# Mutating a minibinder against a bacterial single-strand-binding protein

The target is bacterial single-strand-binding protein/primosomal replication protein n.

Target sequence: MMVYGNLATQPLKKISKSTNKAYFEFRIAESQRGQDSQPTWYTCRVMKETMPELTKGDFVKVTGKLKADFYLSREGKPTGTLLIIAFEAAKIAKPQALSVAEEG

Starting binder: GEEEFSEEELKDLPPPFREFAERVRRGGKKGLKRYTLDEEDLKDFKSARSLRNFMRRFLKILSKILQ

A model of the two together, with the target as the first chain:
Amino acid sequence: MMVYGNLATQPLKKISKSTNKAYFEFRIAESQRGQDSQPTWYTCRVMKETMPELTKGDFVKVTGKLKADFYLSREGKPTGTLLIIAFEAAKIAKPQALSVAEEG
Amino acid sequence: GEEEFSEEELKDLPPPFREFAERVRRGGKKGLKRYTLDEEDLKDFKSARSLRNFMRRFLKILSKILQ
Repeated sequence: MMVYGNLATQPLKKISKSTNKAYFEFRIAESQRGQDSQPTWYTCRVMKETMPELTKGDFVKVTGKLKADFYLSREGKPTGTLLIIAFEAAKIAKPQALSVAEEG
Repeated sequence: GEEEFSEEELKDLPPPFREFAERVRRGGKKGLKRYTLDEEDLKDFKSARSLRNFMRRFLKILSKILQ
């Protein structure tokens, strides 16, 4: 799957207990067009050992596998989140005041 | 207020979610350990927004089971 959105958090380094390898986790907000202006929130994990070149606020393209992750909160309430195991996450330019593409 | 879950709510769930809800029904909070559904389980949802909206409703069902 492919998602475009803004980083809402700085990437945080974590260590996978199953592989003992580093990964980086962050949240992104995908803007919605419709009647509901609330963004769609995702947790993203980039399975790389080096810090991605991403900063809070960046507009990014994330490609990966979607999962729905369920657990109990600290208060004991059922909780769920959309999770992307990312193959790639890259900062991109956000189009603004874009003229029609010129192709000669 | 408090409302008990209904069997109709369970039977209308997509199969992966019904299986998960049945697990919680049998085991209570112990049955709701970390549980992850993959893309195959989610393929019938047309969008992430529709999935999120369904998940909010599904979480209410789980809460009723755990009351």

All structures and binding outcomes here are computed, and none has been measured.

## Phenylalanine 17 to leucine, phenylalanine 20 to tyrosine, leucine 32 to alanine

Both binder phenylalanines rest on target Phe70, while Leu32 meets target Tyr71, Leu72 and Pro78. Is this variant a worse binder than its parent, the starting design?

Yes, it is predicted to bind worse. Leu17 still reaches target Phe70, but Tyr20 only grazes it, and Ala32 keeps just target Leu72. Thinner hydrophobic packing probably costs it.

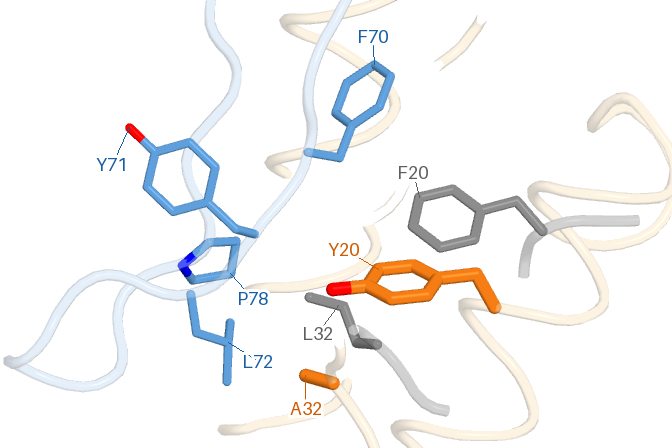
Leucine 32 to alanine and phenylalanine 20 to tyrosine, with old side chains gray, new ones orange, and target Phe70, Tyr71, Leu72 and Pro78 blue. The close-ups each come from a single predicted structure, whose polar contacts are dashed; a bond that most other predictions lack is treated as absent in the text.

## Leucine 42 to proline, leucine 62 to tyrosine

Binder Leu42 lies against target Leu66, Lys67 and Ala68, and binder Leu62 against target Pro78. Do these mutations raise, lower or preserve predicted binding?

They lower it sharply, and the binder cannot be placed reliably. Proline may disrupt its helix, though neither mutation is tested alone.

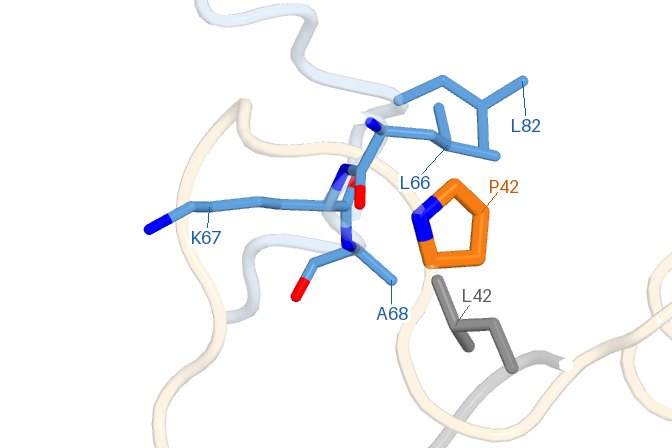
Leucine 42 to proline, overlaid on the parent's pose beside target Leu66, Lys67 and Ala68.

## Leucine 32 to aspartate, aspartate 38 to tryptophan, leucine 62 to tyrosine

Both binder leucines touch target Pro78, and Asp38 forms a salt bridge with target Lys67. Does replacing them weaken the binder?

Yes, it is predicted to be weaker. Tyr62 gains hydrogen bonds to the target backbone, but Asp32 loses contact, Trp38 cannot keep the salt bridge, and binder Phe17 and Phe20 leave target Phe70. A charge likely suits this hydrophobic patch poorly.

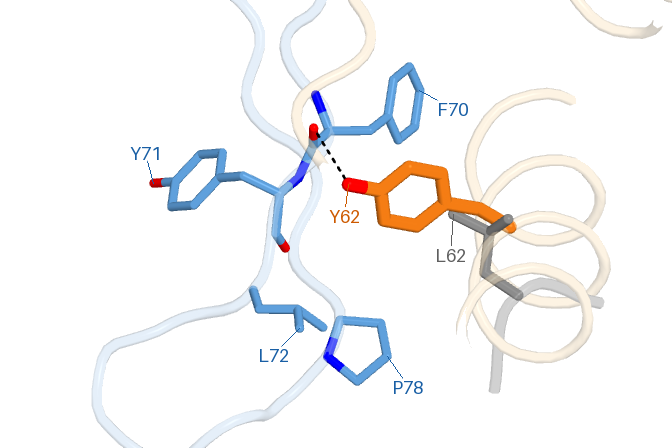
Leucine 62 to tyrosine beside target Phe70, Tyr71, Leu72 and Pro78.

## Lysine 29 to asparagine, leucine 32 to tryptophan, leucine 62 to tyrosine

Binder Lys29 leans on target Leu72, and both leucines on target Pro78. Does this variant bind worse than the parent?

Yes, modelled binding is worse. The aromatics keep the leucines' partners, while Asn29 only brushes target Leu72. The shorter reach or the added bulk could be responsible.

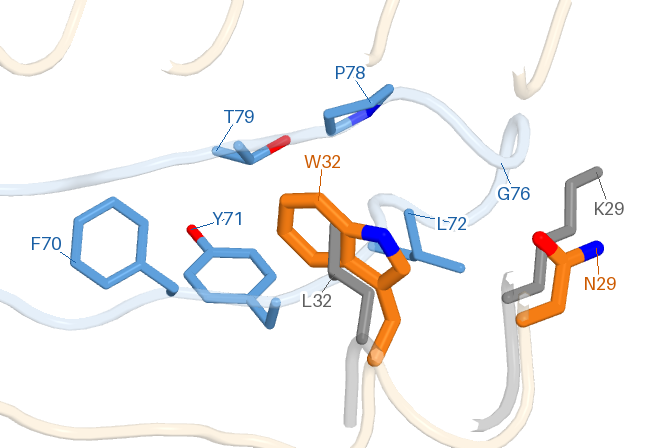
Leucine 32 to tryptophan and lysine 29 to asparagine near target Tyr71, Leu72 and Pro78.

## Glutamate 3 to glycine, lysine 29 to arginine, arginine 52 to glutamine

Binder Glu3 has no lasting target contact, Lys29 touches target Leu72, and Arg52 pairs with target Asp36. Does predicted binding rise, fall or hold?

It rises, and this variant becomes the parent. Arg29 hydrogen-bonds to the backbone of target Gly76. Gln52 bonds to that of target Trp41 and touches target Leu82. These contacts plausibly outweigh the lost salt bridge.

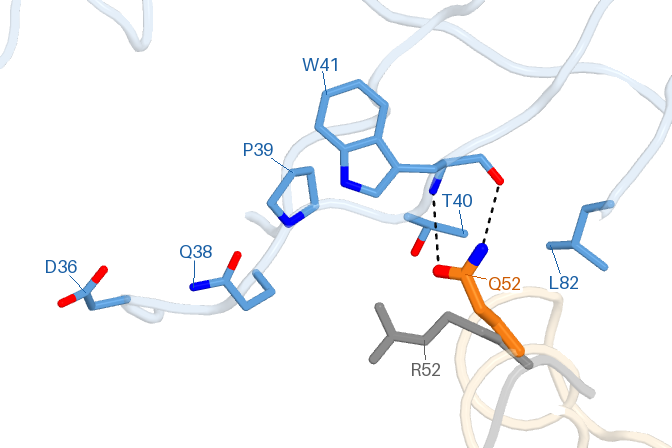
Arginine 52 to glutamine beside target Asp36, Trp41 and Leu82.

## Glycine 27 to asparagine, arginine 29 to lysine, glutamine 52 to arginine

Binder Gly27 sits off the interface, while Arg29 and Gln52 make the new backbone bonds. Do these mutations weaken the binder?

Yes, weaker binding is predicted. Lys29 returns to target Leu72, and Arg52 merely skims target Thr40 and Leu82. Losing those bonds is a likely cause.

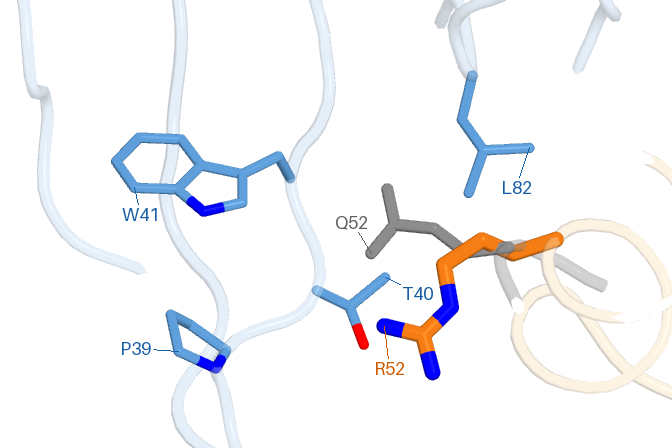
Glutamine 52 to arginine beside target Thr40, Trp41 and Leu82.

## Phenylalanine 17 to histidine, leucine 37 to alanine, leucine 62 to arginine

Binder Phe17 and Leu37 contact target Phe70, Leu37 also pairs backbones with target Ala68, and Leu62 meets target Pro78. Is this variant a worse binder?

Yes, far worse by prediction, with no dependable placement. Removing so much hydrophobic surface may damage both interface and fold.

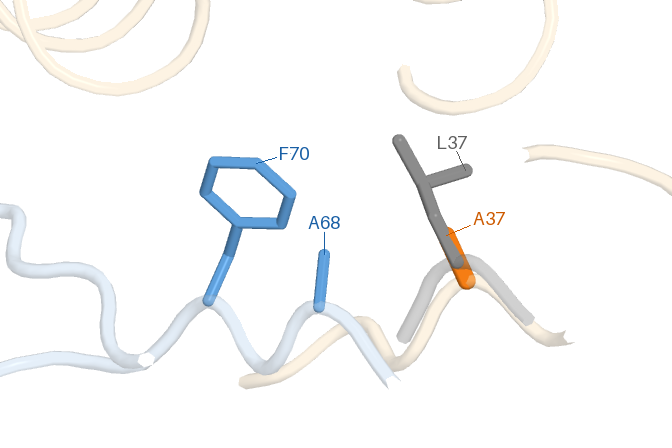
Leucine 37 to alanine with target Ala68 and Phe70.

## Lysine 33 to isoleucine, leucine 59 to histidine

Binder Lys33 grazes target Tyr71, and Leu59 covers target Phe70, Pro78 and Thr79. Is computed binding raised, lowered or preserved?

It is lowered, although Ile33 settles against target Tyr71 and Leu72, and His59 bonds to target Gly80's backbone. Binder Leu32 loses target Tyr71, and burying a polar ring may cost more than the bond repays.

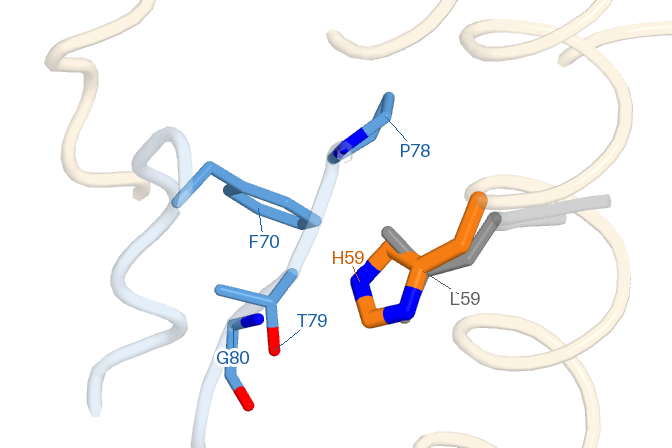
Leucine 59 to histidine among target Phe70, Pro78, Thr79 and Gly80.

## Leucine 37 to glutamate, alanine 48 to methionine

Binder Leu37 engages target Ala68 and Phe70, and Ala48 touches target Tyr42. Does this pair make a weaker binder?

Yes, a weaker one is predicted. Met48 additionally reaches target Met1 and Leu66, but binder Gln52 loses its bond to target Trp41. Glu37 keeps the backbone pairing yet abandons target Phe70, which probably prefers a hydrophobic neighbor.

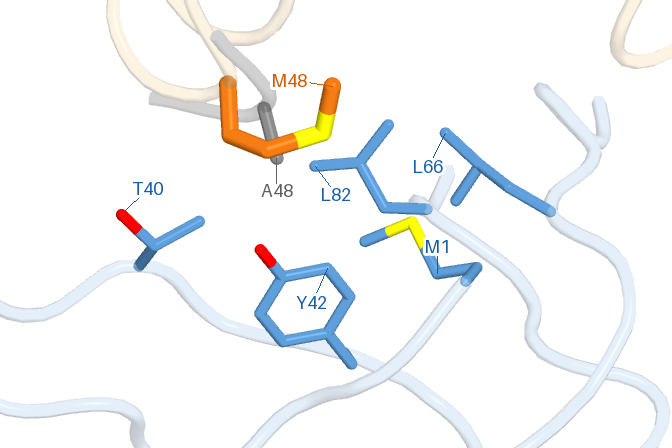
Alanine 48 to methionine near target Met1, Tyr42 and Leu66.

## Tyrosine 35 to lysine, leucine 62 to alanine

Binder Tyr35 pairs backbones with target Phe70, and Leu62 rests on target Pro78. Does this variant bind worse?

Yes, it is predicted to bind much worse. Both interactions survive, and small shifts elsewhere hardly explain the drop. Perhaps alanine leaves a cavity in the binder's core.

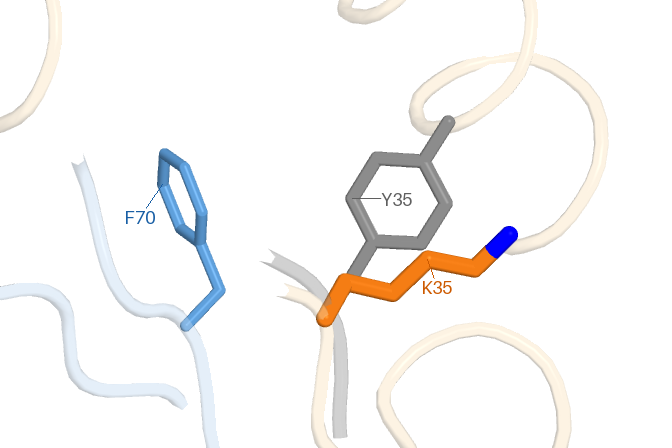
Tyrosine 35 to lysine beside target Phe70.

## Phenylalanine 20 to leucine, leucine 51 to isoleucine

Binder Phe20 touches target Phe70, and Leu51 touches target Leu82. Do these mutations raise, lower or preserve predicted binding?

They raise it, making this variant the parent. Both positions keep their partners, and binder Leu32 now reaches target Phe70. Reshaping the side chains while keeping them hydrophobic may improve the fit.

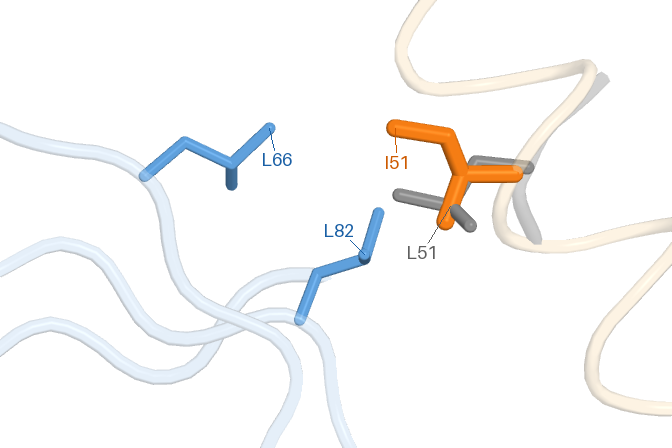
Leucine 51 to isoleucine beside target Leu66 and Leu82.

## Tyrosine 35 to lysine, serine 63 to arginine

Binder Tyr35 bonds through its backbone to target Phe70, and Ser63 brushes target Pro78. Is the binder weakened?

No, predicted binding is about unchanged, and the parent stays. Lys35 keeps the bond, and Arg63 lies against target Pro78. This tolerance suggests that alanine at 62 drove the earlier large drop.

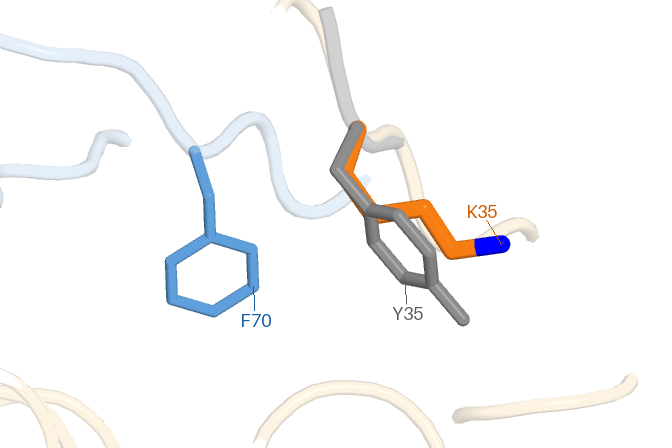
Tyrosine 35 to lysine next to target Phe70.

## Proline 16 to isoleucine, arginine 23 to lysine, serine 63 to glutamate

Binder Pro16 and Arg23 make no consistent target contact, and Ser63 skims target Pro78. Is this variant worse than the parent?

Yes, it is expected to bind worse. Glu63 meets target Pro78, but binder Leu20 and Leu32 lose target Phe70. Mutations outside the interface may have shifted the helix carrying Leu20.

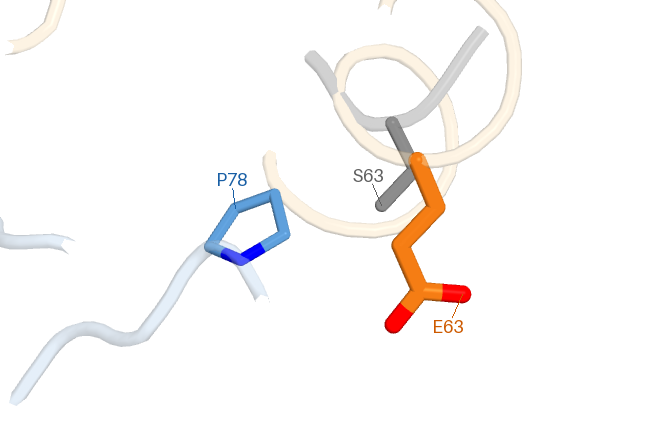
Serine 63 to glutamate beside target Pro78.

## Arginine 34 to leucine, leucine 42 to phenylalanine, serine 63 to asparagine

Binder Arg34 and Ser63 graze target Phe70 and Pro78 respectively, while Leu42 spans target Leu66 to Ala68. Does modelled binding rise, fall or hold?

It falls. Leu34 remains marginal, Phe42 keeps the same partners, and Asn63 rests on target Pro78. The contacts offer no explanation, though phenylalanine may be too bulky here.

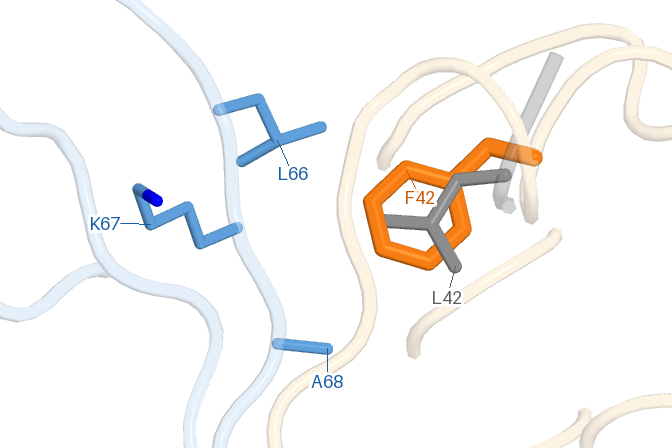
Leucine 42 to phenylalanine against target Leu66, Lys67 and Ala68.

## Arginine 49 to tyrosine, leucine 59 to glutamine

Binder Arg49 touches target Gln32 and forms a salt bridge with target Asp36. Binder Leu59 covers target Phe70, Pro78 and Thr79. Does replacing them weaken binding?

No, it is predicted to be about the same, and the parent stays. Tyr49 keeps only target Gln32. Gln59 keeps target Thr79 and bonds to target Gly80's backbone, while binder Gln52 bonds to target Pro39's. These bonds may offset the losses.

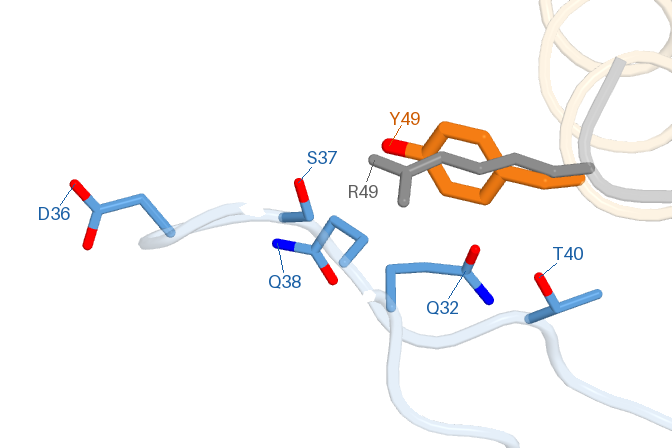
Arginine 49 to tyrosine near target Gln32 and Asp36.

## Glutamate 19 to alanine, arginine 29 to lysine

Binder Glu19 lies off the interface, while Arg29 touches target Leu72 and bonds to target Gly76. Is predicted binding raised, lowered or preserved?

It is roughly preserved, and the parent is kept. Lys29 makes the same contacts, so either long, positive side chain seems adequate. Position 52 therefore looks the likelier source of the earlier gain.

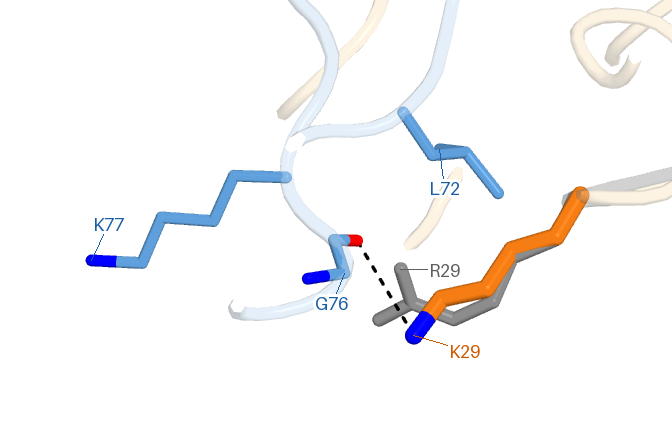
Arginine 29 to lysine beside target Leu72, Gly76 and Lys77.

## Leucine 32 to tyrosine, leucine 59 to tryptophan

Both binder leucines contact target Phe70 and Pro78. Do aromatic replacements make a weaker binder?

Yes, computed binding is weaker. Tyr32 adds a bond to target Thr79's backbone, but Trp59 loses target Phe70 and binder Arg29 loses target Leu72. Large rings probably crowd this patch.

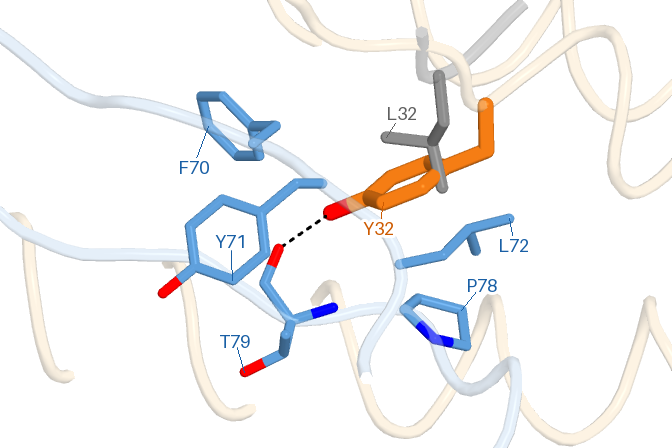
Leucine 32 to tyrosine among target Phe70, Tyr71, Leu72, Pro78 and Thr79.

## What the target asks of a binder

The best predicted design carries glutamate 3 to glycine, phenylalanine 20 to leucine, lysine 29 to arginine, leucine 51 to isoleucine and arginine 52 to glutamine.

Its sequence: GEGEFSEEELKDLPPPFRELAERVRRGGRKGLKRYTLDEEDLKDFKSARSIQNFMRRFLKILSKILQ

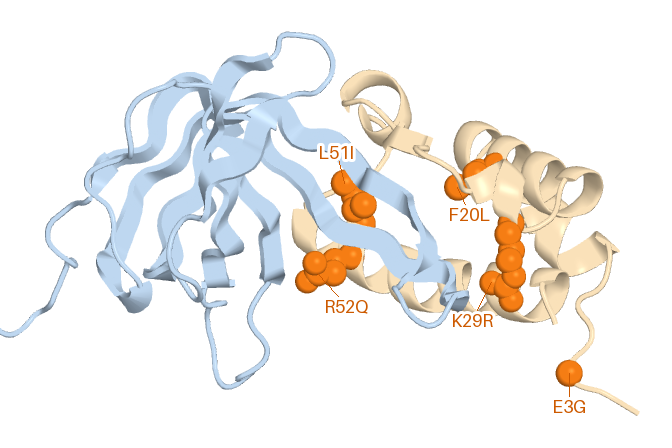
The final complex, with the target pale blue, the binder pale orange and side chains that differ from the start as orange spheres.

The predictions favor a binder strand whose residues 35 and 37 pair backbones with target Phe70 and Ala68, followed by Asp38 bridging to target Lys67 and Glu39 bonding to target Leu66. Around target Phe70 and Pro78, they favor a hydrophobic cluster of binder Phe17, Phe58 and leucines 20, 32, 37, 59 and 62, although glutamine appears tolerated at 59. Binder Leu42, Ile51 and Met55 extend the packing. At the edges, glutamine at 52 and arginine or lysine at 29 supply hydrogen bonds to the target backbone.

Because mutations come in groups, single-position lessons remain inferences. Still, the predictions disfavor variants with alanine or charge at binder positions 32, 37 or 62, proline at 42, or aromatic rings at 32, 42, 59 or 62, even when those rings add contacts.